The target was the multimeric flavodoxin WrbA from Undibacterium.

Target sequence: MSETSTVIIVGSSRSTGNTAELAIAIASKLKASIIDLNQYQIAPFDYEFRNRDDDFLTLMKQVLSFDRIILATPMYWYAPSAIMKTFMDRISDLLKVEKDLGRQLRSKKAALLGTGCDAIPAACFEQVFQLTFAYLGMAYQGMLYASCEKDFVHDQHLLAIERFTESLHAE

Starting minibinder: MEEKMEKYKNFYIFRLRKKDSDDYYAILVPKLSDEKKVEEIFEKVKKAVKKGLSMSAVLYLVRELVKEAR

The predicted pose of the binder on its target:
Amino acid sequence: MSETSTVIIVGSSRSTGNTAELAIAIASKLKASIIDLNQYQIAPFDYEFRNRDDDFLTLMKQVLSFDRIILATPMYWYAPSAIMKTFMDRISDLLKVEKDLGRQLRSKKAALLGTGCDAIPAACFEQVFQLTFAYLGMAYQGMLYASCEKDFVHDQHLLAIERFTESLHAE
Amino acid sequence: MEEKMEKYKNFYIFRLRKKDSDDYYAILVPKLSDEKKVEEIFEKVKKAVKKGLSMSAVLYLVRELVKEAR
């Protein structure tokens, strides 16, 4: 049986492990690879593309080898983390100066992992990603949000994790 | 599957097995200027996994060692 290859891109702050814990639980179920954005030097988007030789393009070439791309981020102020948003802004490079790479995003599967202290995330949080994936031509498969008052506790999210990963396989 | 470091043109993959588990994890690591540093990082990470550190702690260890090496 052929499996959909999956990469999970983690964009969490240094002070929290909840997003990493959720990403690891999902990676175990999907046999996914993990990318931690904190390991990469990705400068903010530059309208003159003066940052082209940082880590962004090299990272994207590897990300594009996967069939499914999952973004994992805490919800900070109703939005992605700063490091995740910086990465997302740089996708503009693939639409402007590296268009062949940008076209490879079309029809790839996409999903979202979110964490936060709220019981239910603000709708705008997911909408940012939904609109971004749609613009890129990606097939959005949904979000798993884990509400974590303090620390991620795997057993508290076990059913949600199972249901989410099953929904990804149903495609 | 064996624990190993795979080298690619632009990155490495650390393939790790959680202690007392059949689960394997793949952590992508950026290319560093000094390949010996990447090998040293992998050996340290492998030891941490064998000592039973959680995979989230392993991920943070990889993060810190890579950041120090850049």

All structures and outcomes below were computed, so every statement about binding is a prediction with no measured affinity behind it.

## Arginine at position 23

The first mutant carried D23R, in a binder loop where the aspartate hydrogen-bonded to target S28. It scored far below the starting design, which remained the reference. No reliable binding mode emerged. A long, positively charged side chain may have been a poor fit at this site, but there were no new contacts to test that reading.

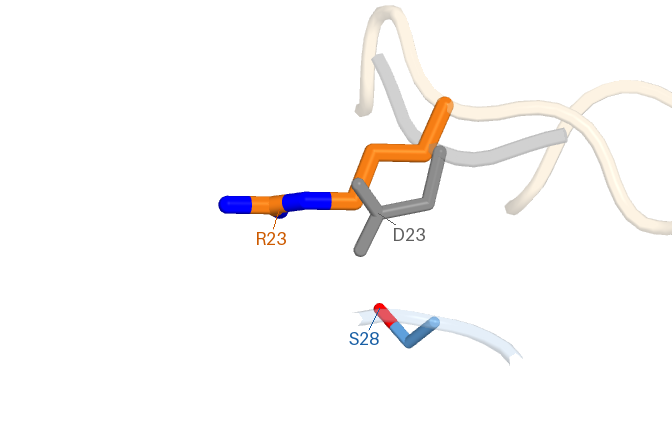
D23R beside target S28, with the mutant laid onto the earlier pose, the old side chain gray, the new one orange and the target blue. In every panel, a dashed line is a polar contact in that particular model; the text counts only contacts that most of the models share.

## Two swaps in the second helix

M55P+R63A altered the binder's second helix. M55 had rested against target I24, while R63 formed a salt bridge with target D36 and touched N38. The pair was predicted to stabilize the complex and became the reference.

P55 and A63 still met target I24 and N38, respectively. The salt bridge disappeared, and binder L59 now reached D36. Binder F11 and K18 gained contacts with target F66 and S28, while D23 and Y25 lost their hold around S28 and I24. Smaller side chains may have let the helix settle differently, though neither swap could be credited alone.

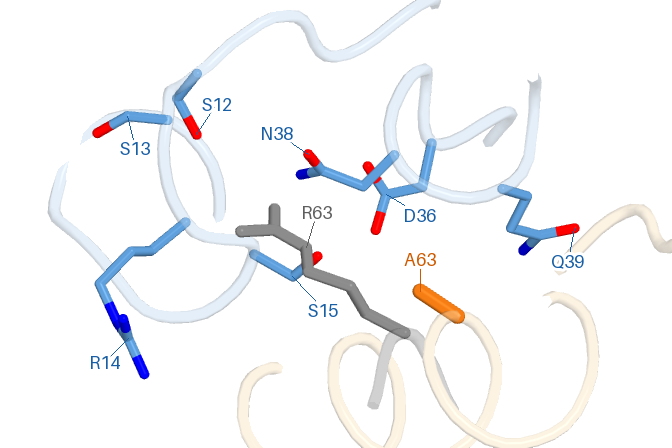
R63A near target S15, D36, N38 and Q39.

## Glutamate at position 24

Y24E replaced a tyrosine in the binder's third strand that only grazed target S28. The calculation favored this mutant, and it was carried forward.

E24 hydrogen-bonded to S28 through the backbone. Binder Y25 regained target I24, P30 regained Q39, and S56 added a backbone hydrogen bond to E21, while the recent F11 and K18 contacts and the packing of A26 on target S33 lapsed. The benefit probably came from how the strand was seated, since the new charge found no salt-bridge partner.

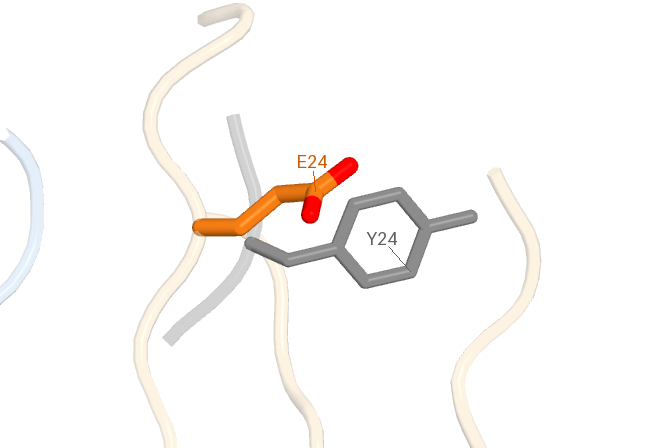
Y24E, with no target residue close enough to be drawn.

## Tyrosine at position 26

Binder A26, in the same strand, paired with target I34 through a main-chain hydrogen bond. The swap A26Y was expected to hurt binding and was not kept. The hydrogen bond survived, and the ring lay against target K31 and A32. Extra contact thus brought no predicted benefit, perhaps because the bulk strained the fit between the paired strands.

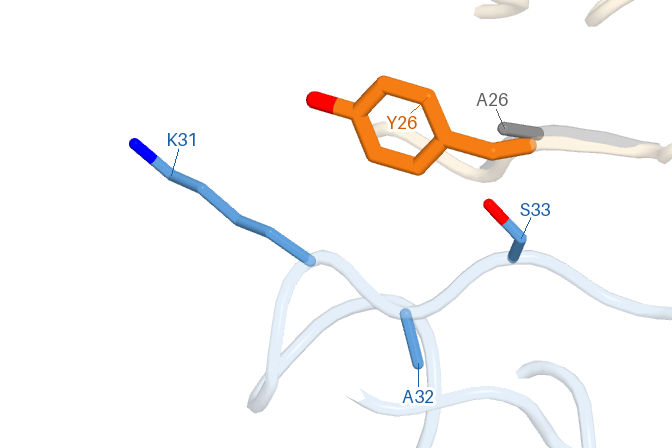
A26Y beside target K31, A32 and S33.

## Positions 25 and 59

Y25E+L59M changed binder Y25, which covered target I24, and L59, which lay against target I34 and D36. The mutant scored far below the reference and could not be placed with confidence. Burying a carboxylate against isoleucine would be costly, and methionine is more flexible than leucine, but the two effects could not be separated.

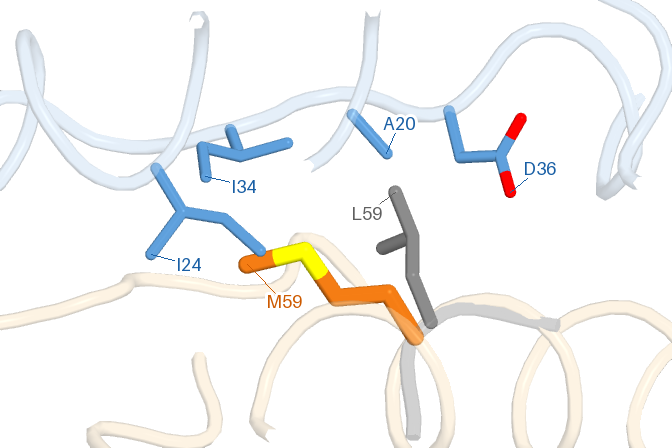
L59M near target A20, I24, I34 and D36, with the mutant laid onto the earlier pose.

## Neighbors in the third strand

In I27D+L28M, the binder's isoleucine had only brushed target I34 and Q39. The leucine had nestled against target S33, I35 and F66, its backbone hydrogen-bonded to I34. The calculation strongly disfavored the pair, leaving no dependable pose. Aspartate is a poor strand former, and methionine may have fitted the leucine's site less well. Either could have disturbed the strand pairing.

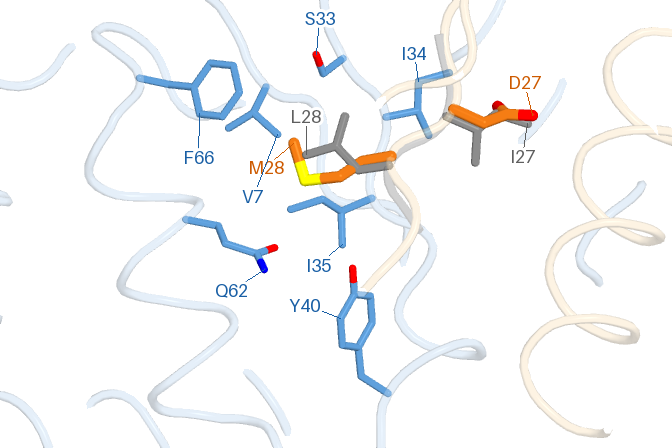
I27D+L28M among target V7, S33, I34, I35, Y40, Q62 and F66.

## Positions 9 and 63

K9N+A63H replaced a binder loop lysine that skimmed target Q62 and the helix alanine that touched target N38. Together the swaps were predicted to destabilize the complex severely, and the binder found no convincing position. Histidine's rigid ring might have crowded N38, although the starting design had accommodated a flexible arginine there, and a contribution from K9N could not be excluded.

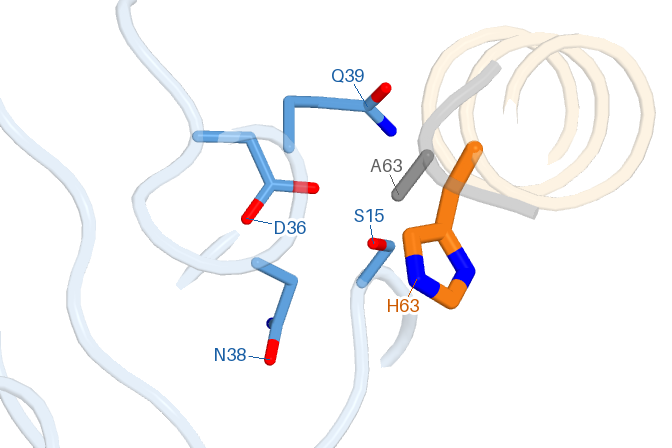
A63H near target S15, D36, N38 and Q39.

## Methionine at position 23

D23M revisited the binder's loop aspartate, which by now made only glancing contact with target S28. This mutant scored above the reference and replaced it.

M23 lay lightly against target I24, S28 and H154. Binder N10 gained a backbone hydrogen bond to target Q62, Y60 moved from target R14 to S15, and S56 lost its backbone bond to E21. Taken with D23R, the result suggested that an uncharged side chain suited this partly nonpolar edge, though such faint contacts explained little.

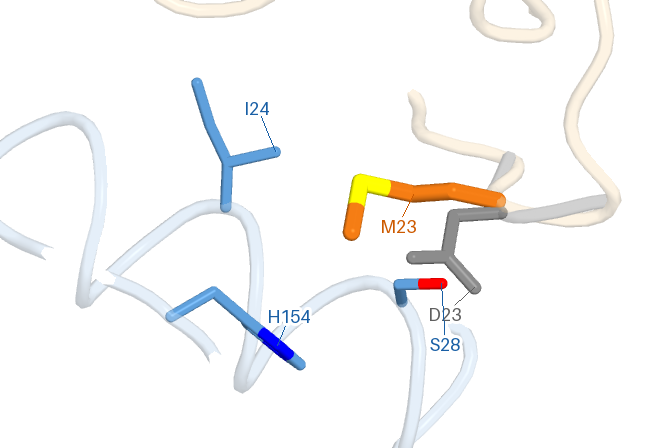
D23M beside target I24, S28 and H154.

## Positions 26 and 56

A26Y+S56A changed the binder alanine paired with target I34 and the helix serine that touched and hydrogen-bonded to target E21. The combination was expected to hurt binding greatly.

Y26 kept the strand pairing and reached target K31. A56 still touched E21 but had no hydroxyl to offer its carboxylate, and binder N10 lost its bond to target Q62. Closer packing of M23 on target I24 and S28 evidently did not compensate.

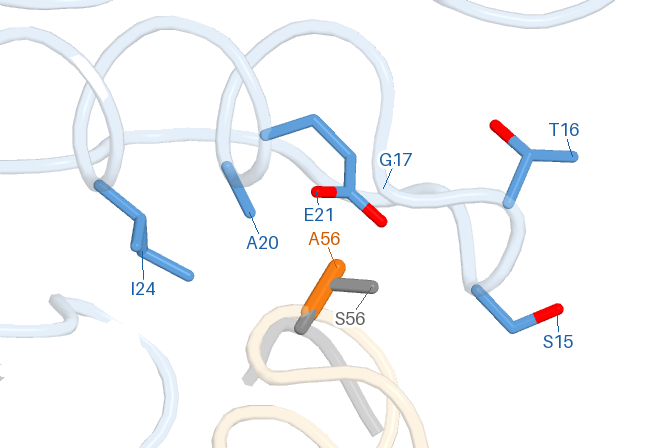
S56A near target S15, T16, A20, E21 and I24.

## Position 26 beside M23

A26Y was next made alone in the reference containing M23, where the alanine still bonded to the backbone of target I34. It scored below that reference.

The ring again met target K31 and A32. Binder F11 and M23 gained packing on target F66 and I24, while P30 left Q39. The setback was smaller than with A26Y+S56A, which implied that the serine's hydrogen bond to target E21 was worth keeping.

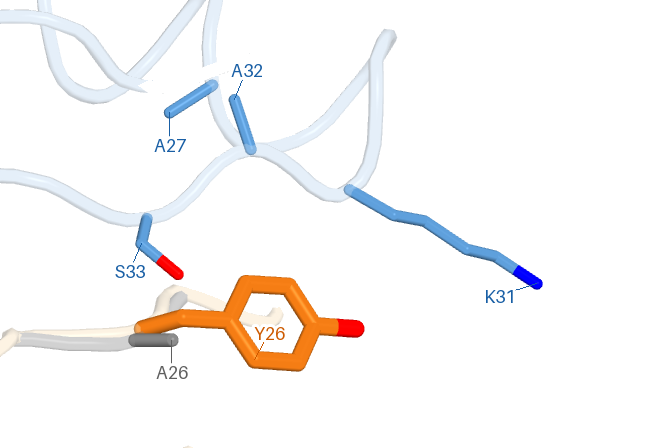
A26Y near target A27, K31, A32 and S33.

## Glutamate at position 60

Y60E replaced a tyrosine on the binder's second helix that leaned on target S15. Predicted binding was essentially unchanged, so the reference stood.

E60 touched target S15 and T16. Binder F11 and M23 gained packing, while L28 and P30 lost target S33 and Q39. This polar loop of the target appeared to have no particular need for an aromatic partner.

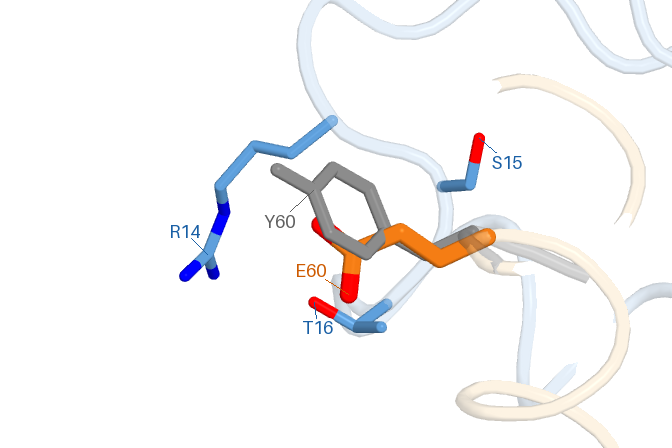
Y60E beside target R14, S15 and T16.

## Positions 25 and 26

Y25W+A26Y enlarged adjacent residues of the binder's strand, the first resting on target I24 and the second paired with I34. The mutant was heavily disfavored by the calculation.

Both interactions persisted, and binder M23 packed on target I24 and S28, but Y26 no longer lay against K31 or A32. The contacts hardly explained so large a drop. Bulky rings on both faces of the strand may have left it little room to adjust.

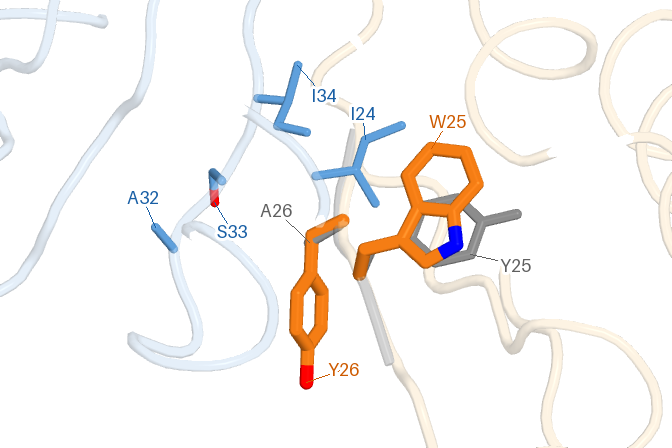
Y25W+A26Y near target I24, A32, S33 and I34.

## Positions 26 and 60

A26Y+Y60E combined swaps at the binder's main-chain link to target I34 and its contact with target S15. The pair was predicted to destabilize the complex.

Y26 kept the link and met target K31 and A32, whereas E60 had no lasting partner. Binder M23 packed more closely, and L28 lost target S33. Since Y60E alone had been neutral, the tyrosine at 26 was the likely cause.

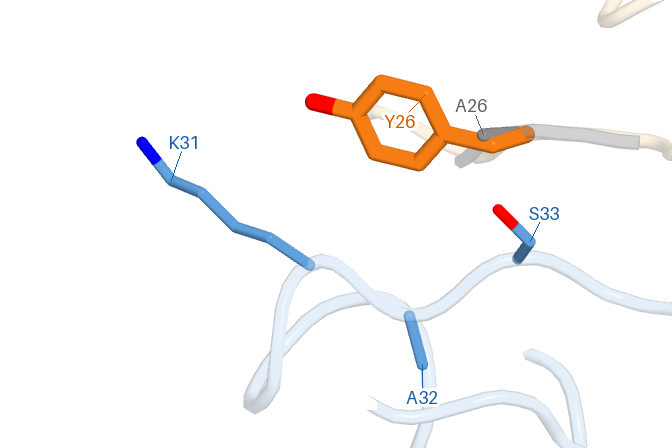
A26Y next to target K31, A32 and S33.

## Tryptophan at position 25

Y25W alone enlarged the binder ring that covered target I24. The calculation disfavored it, though less than Y25W+A26Y.

W25 stayed on I24, but distant contacts shifted. Binder Y8 reached target Q62 and F11 reached target Y40 and L59, while N10, Y60 and A63 lost target Q62, S15 and N38. The larger ring seemed to nudge the whole binder, drawing its helix away from the target.

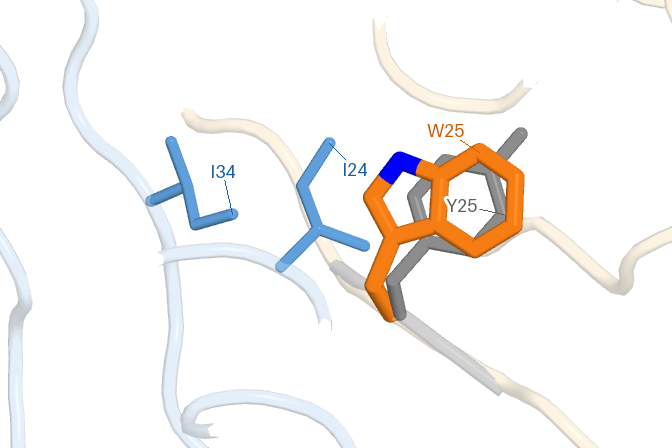
Y25W beside target I24 and I34.

## Arginine at position 28

Binder L28 packed against target S33, I35 and F66 and made backbone hydrogen bonds to I34 and Q39. With L28R, the mutant scored far below the reference.

The binder adopted a different pose, in which R28 lay on target Y140 and hydrogen-bonded to its backbone. The largely hydrophobic site around I35 and F66 probably could not accommodate a charge, so the original strand pairing was abandoned.

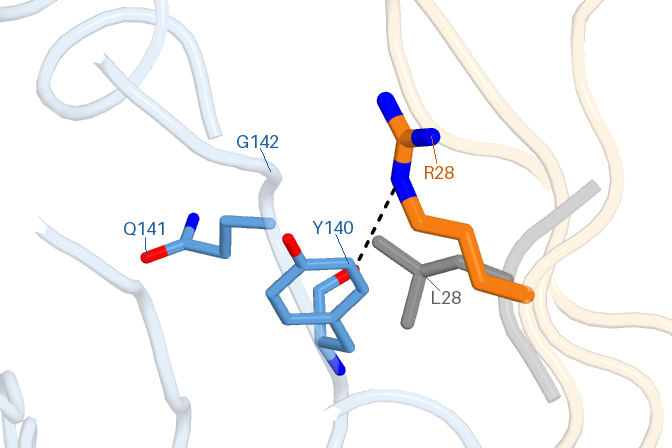
L28R near target Y140, Q141 and G142, with the old binder laid onto the new pose.

## Proline at position 24

E24P replaced the binder glutamate that held target S28 through a backbone hydrogen bond. This swap was expected to hurt binding and was set aside.

P24 only grazed S28, as the original tyrosine had, although binder M23 gained packing on target I24. Proline lacks an amide hydrogen and restricts the main chain, either of which could have cost the bond.

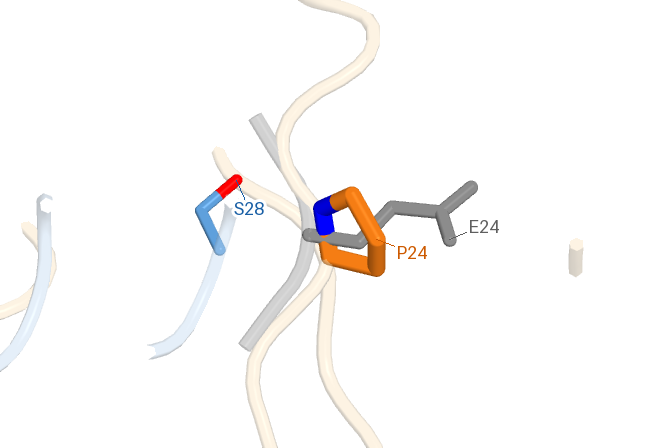
E24P beside target S28.

## Isoleucine at position 55

P55I changed the binder's helix proline, which sat against target I24. It was predicted to destabilize the complex markedly.

I55 kept I24, touched target E21 and formed a backbone hydrogen bond to it. However, binder S56 lost both its hydrogen bond and its packing with E21, and L59 slid from target I34 toward A20. The branched side chain apparently displaced the helix, giving up better interactions than it gained.

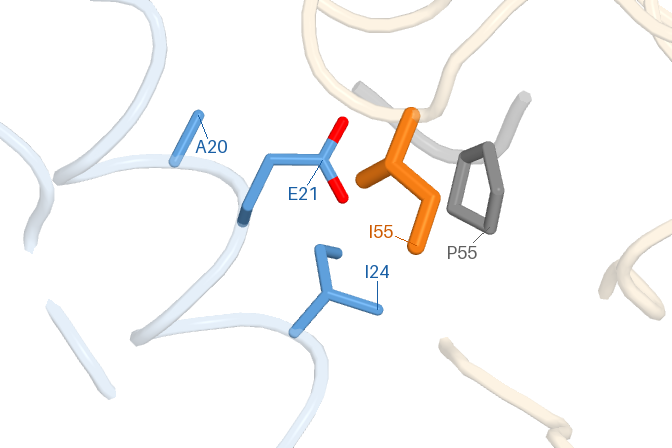
P55I near target A20, E21 and I24.

## The resulting design

The best design carried D23M+Y24E+M55P+R63A. It scored far above the starting minibinder, and its interface was predicted with confidence.

Final sequence: MEEKMEKYKNFYIFRLRKKDSDMEYAILVPKLSDEKKVEEIFEKVKKAVKKGLSPSAVLYLVAELVKEAR

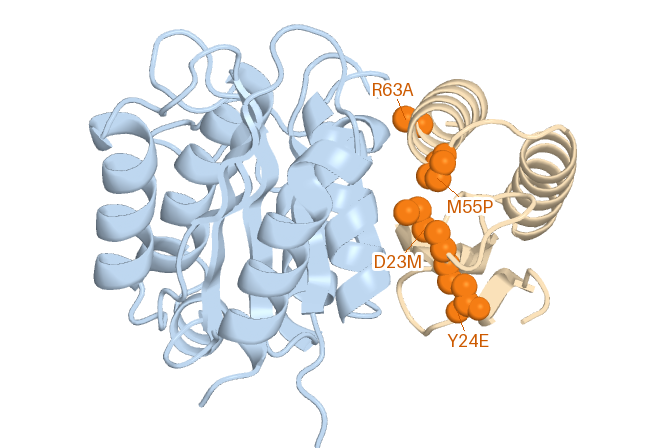
The whole final complex, with the target pale blue, the binder pale orange and the side chains that differ from the start as orange spheres.

## What the target wanted

The predictions favored a binder strand paired with target I34 through the backbones of positions 26 and 28. Position 26 did best as a small alanine, and position 28 as a leucine against target I35 and F66. Tyrosine suited position 25 over target I24. At the strand's entrance, the calculation preferred uncharged methionine at 23 and glutamate at 24, where a backbone bond reached target S28.

On the binder's helix, the favored arrangement had compact proline at 55, a serine hydroxyl at 56 for target E21, and leucine at 59 against target I34. Alanine at 63 was favored together with P55, despite the lost salt bridge, and position 60 accepted tyrosine or glutamate. Binder N10 and F11 at target Q62, P30 and V66 at Q39, and the R70 salt bridge to target D55 completed the modelled interface but were never varied.

The predictions argued against arginine at 23 or 28, proline at 24, tryptophan at 25, tyrosine at 26, isoleucine at 55 and, in the one pairing tried, loss of the hydroxyl at 56. Added bulk was generally disfavored where it risked unseating the strand or helix, even when it made new contacts.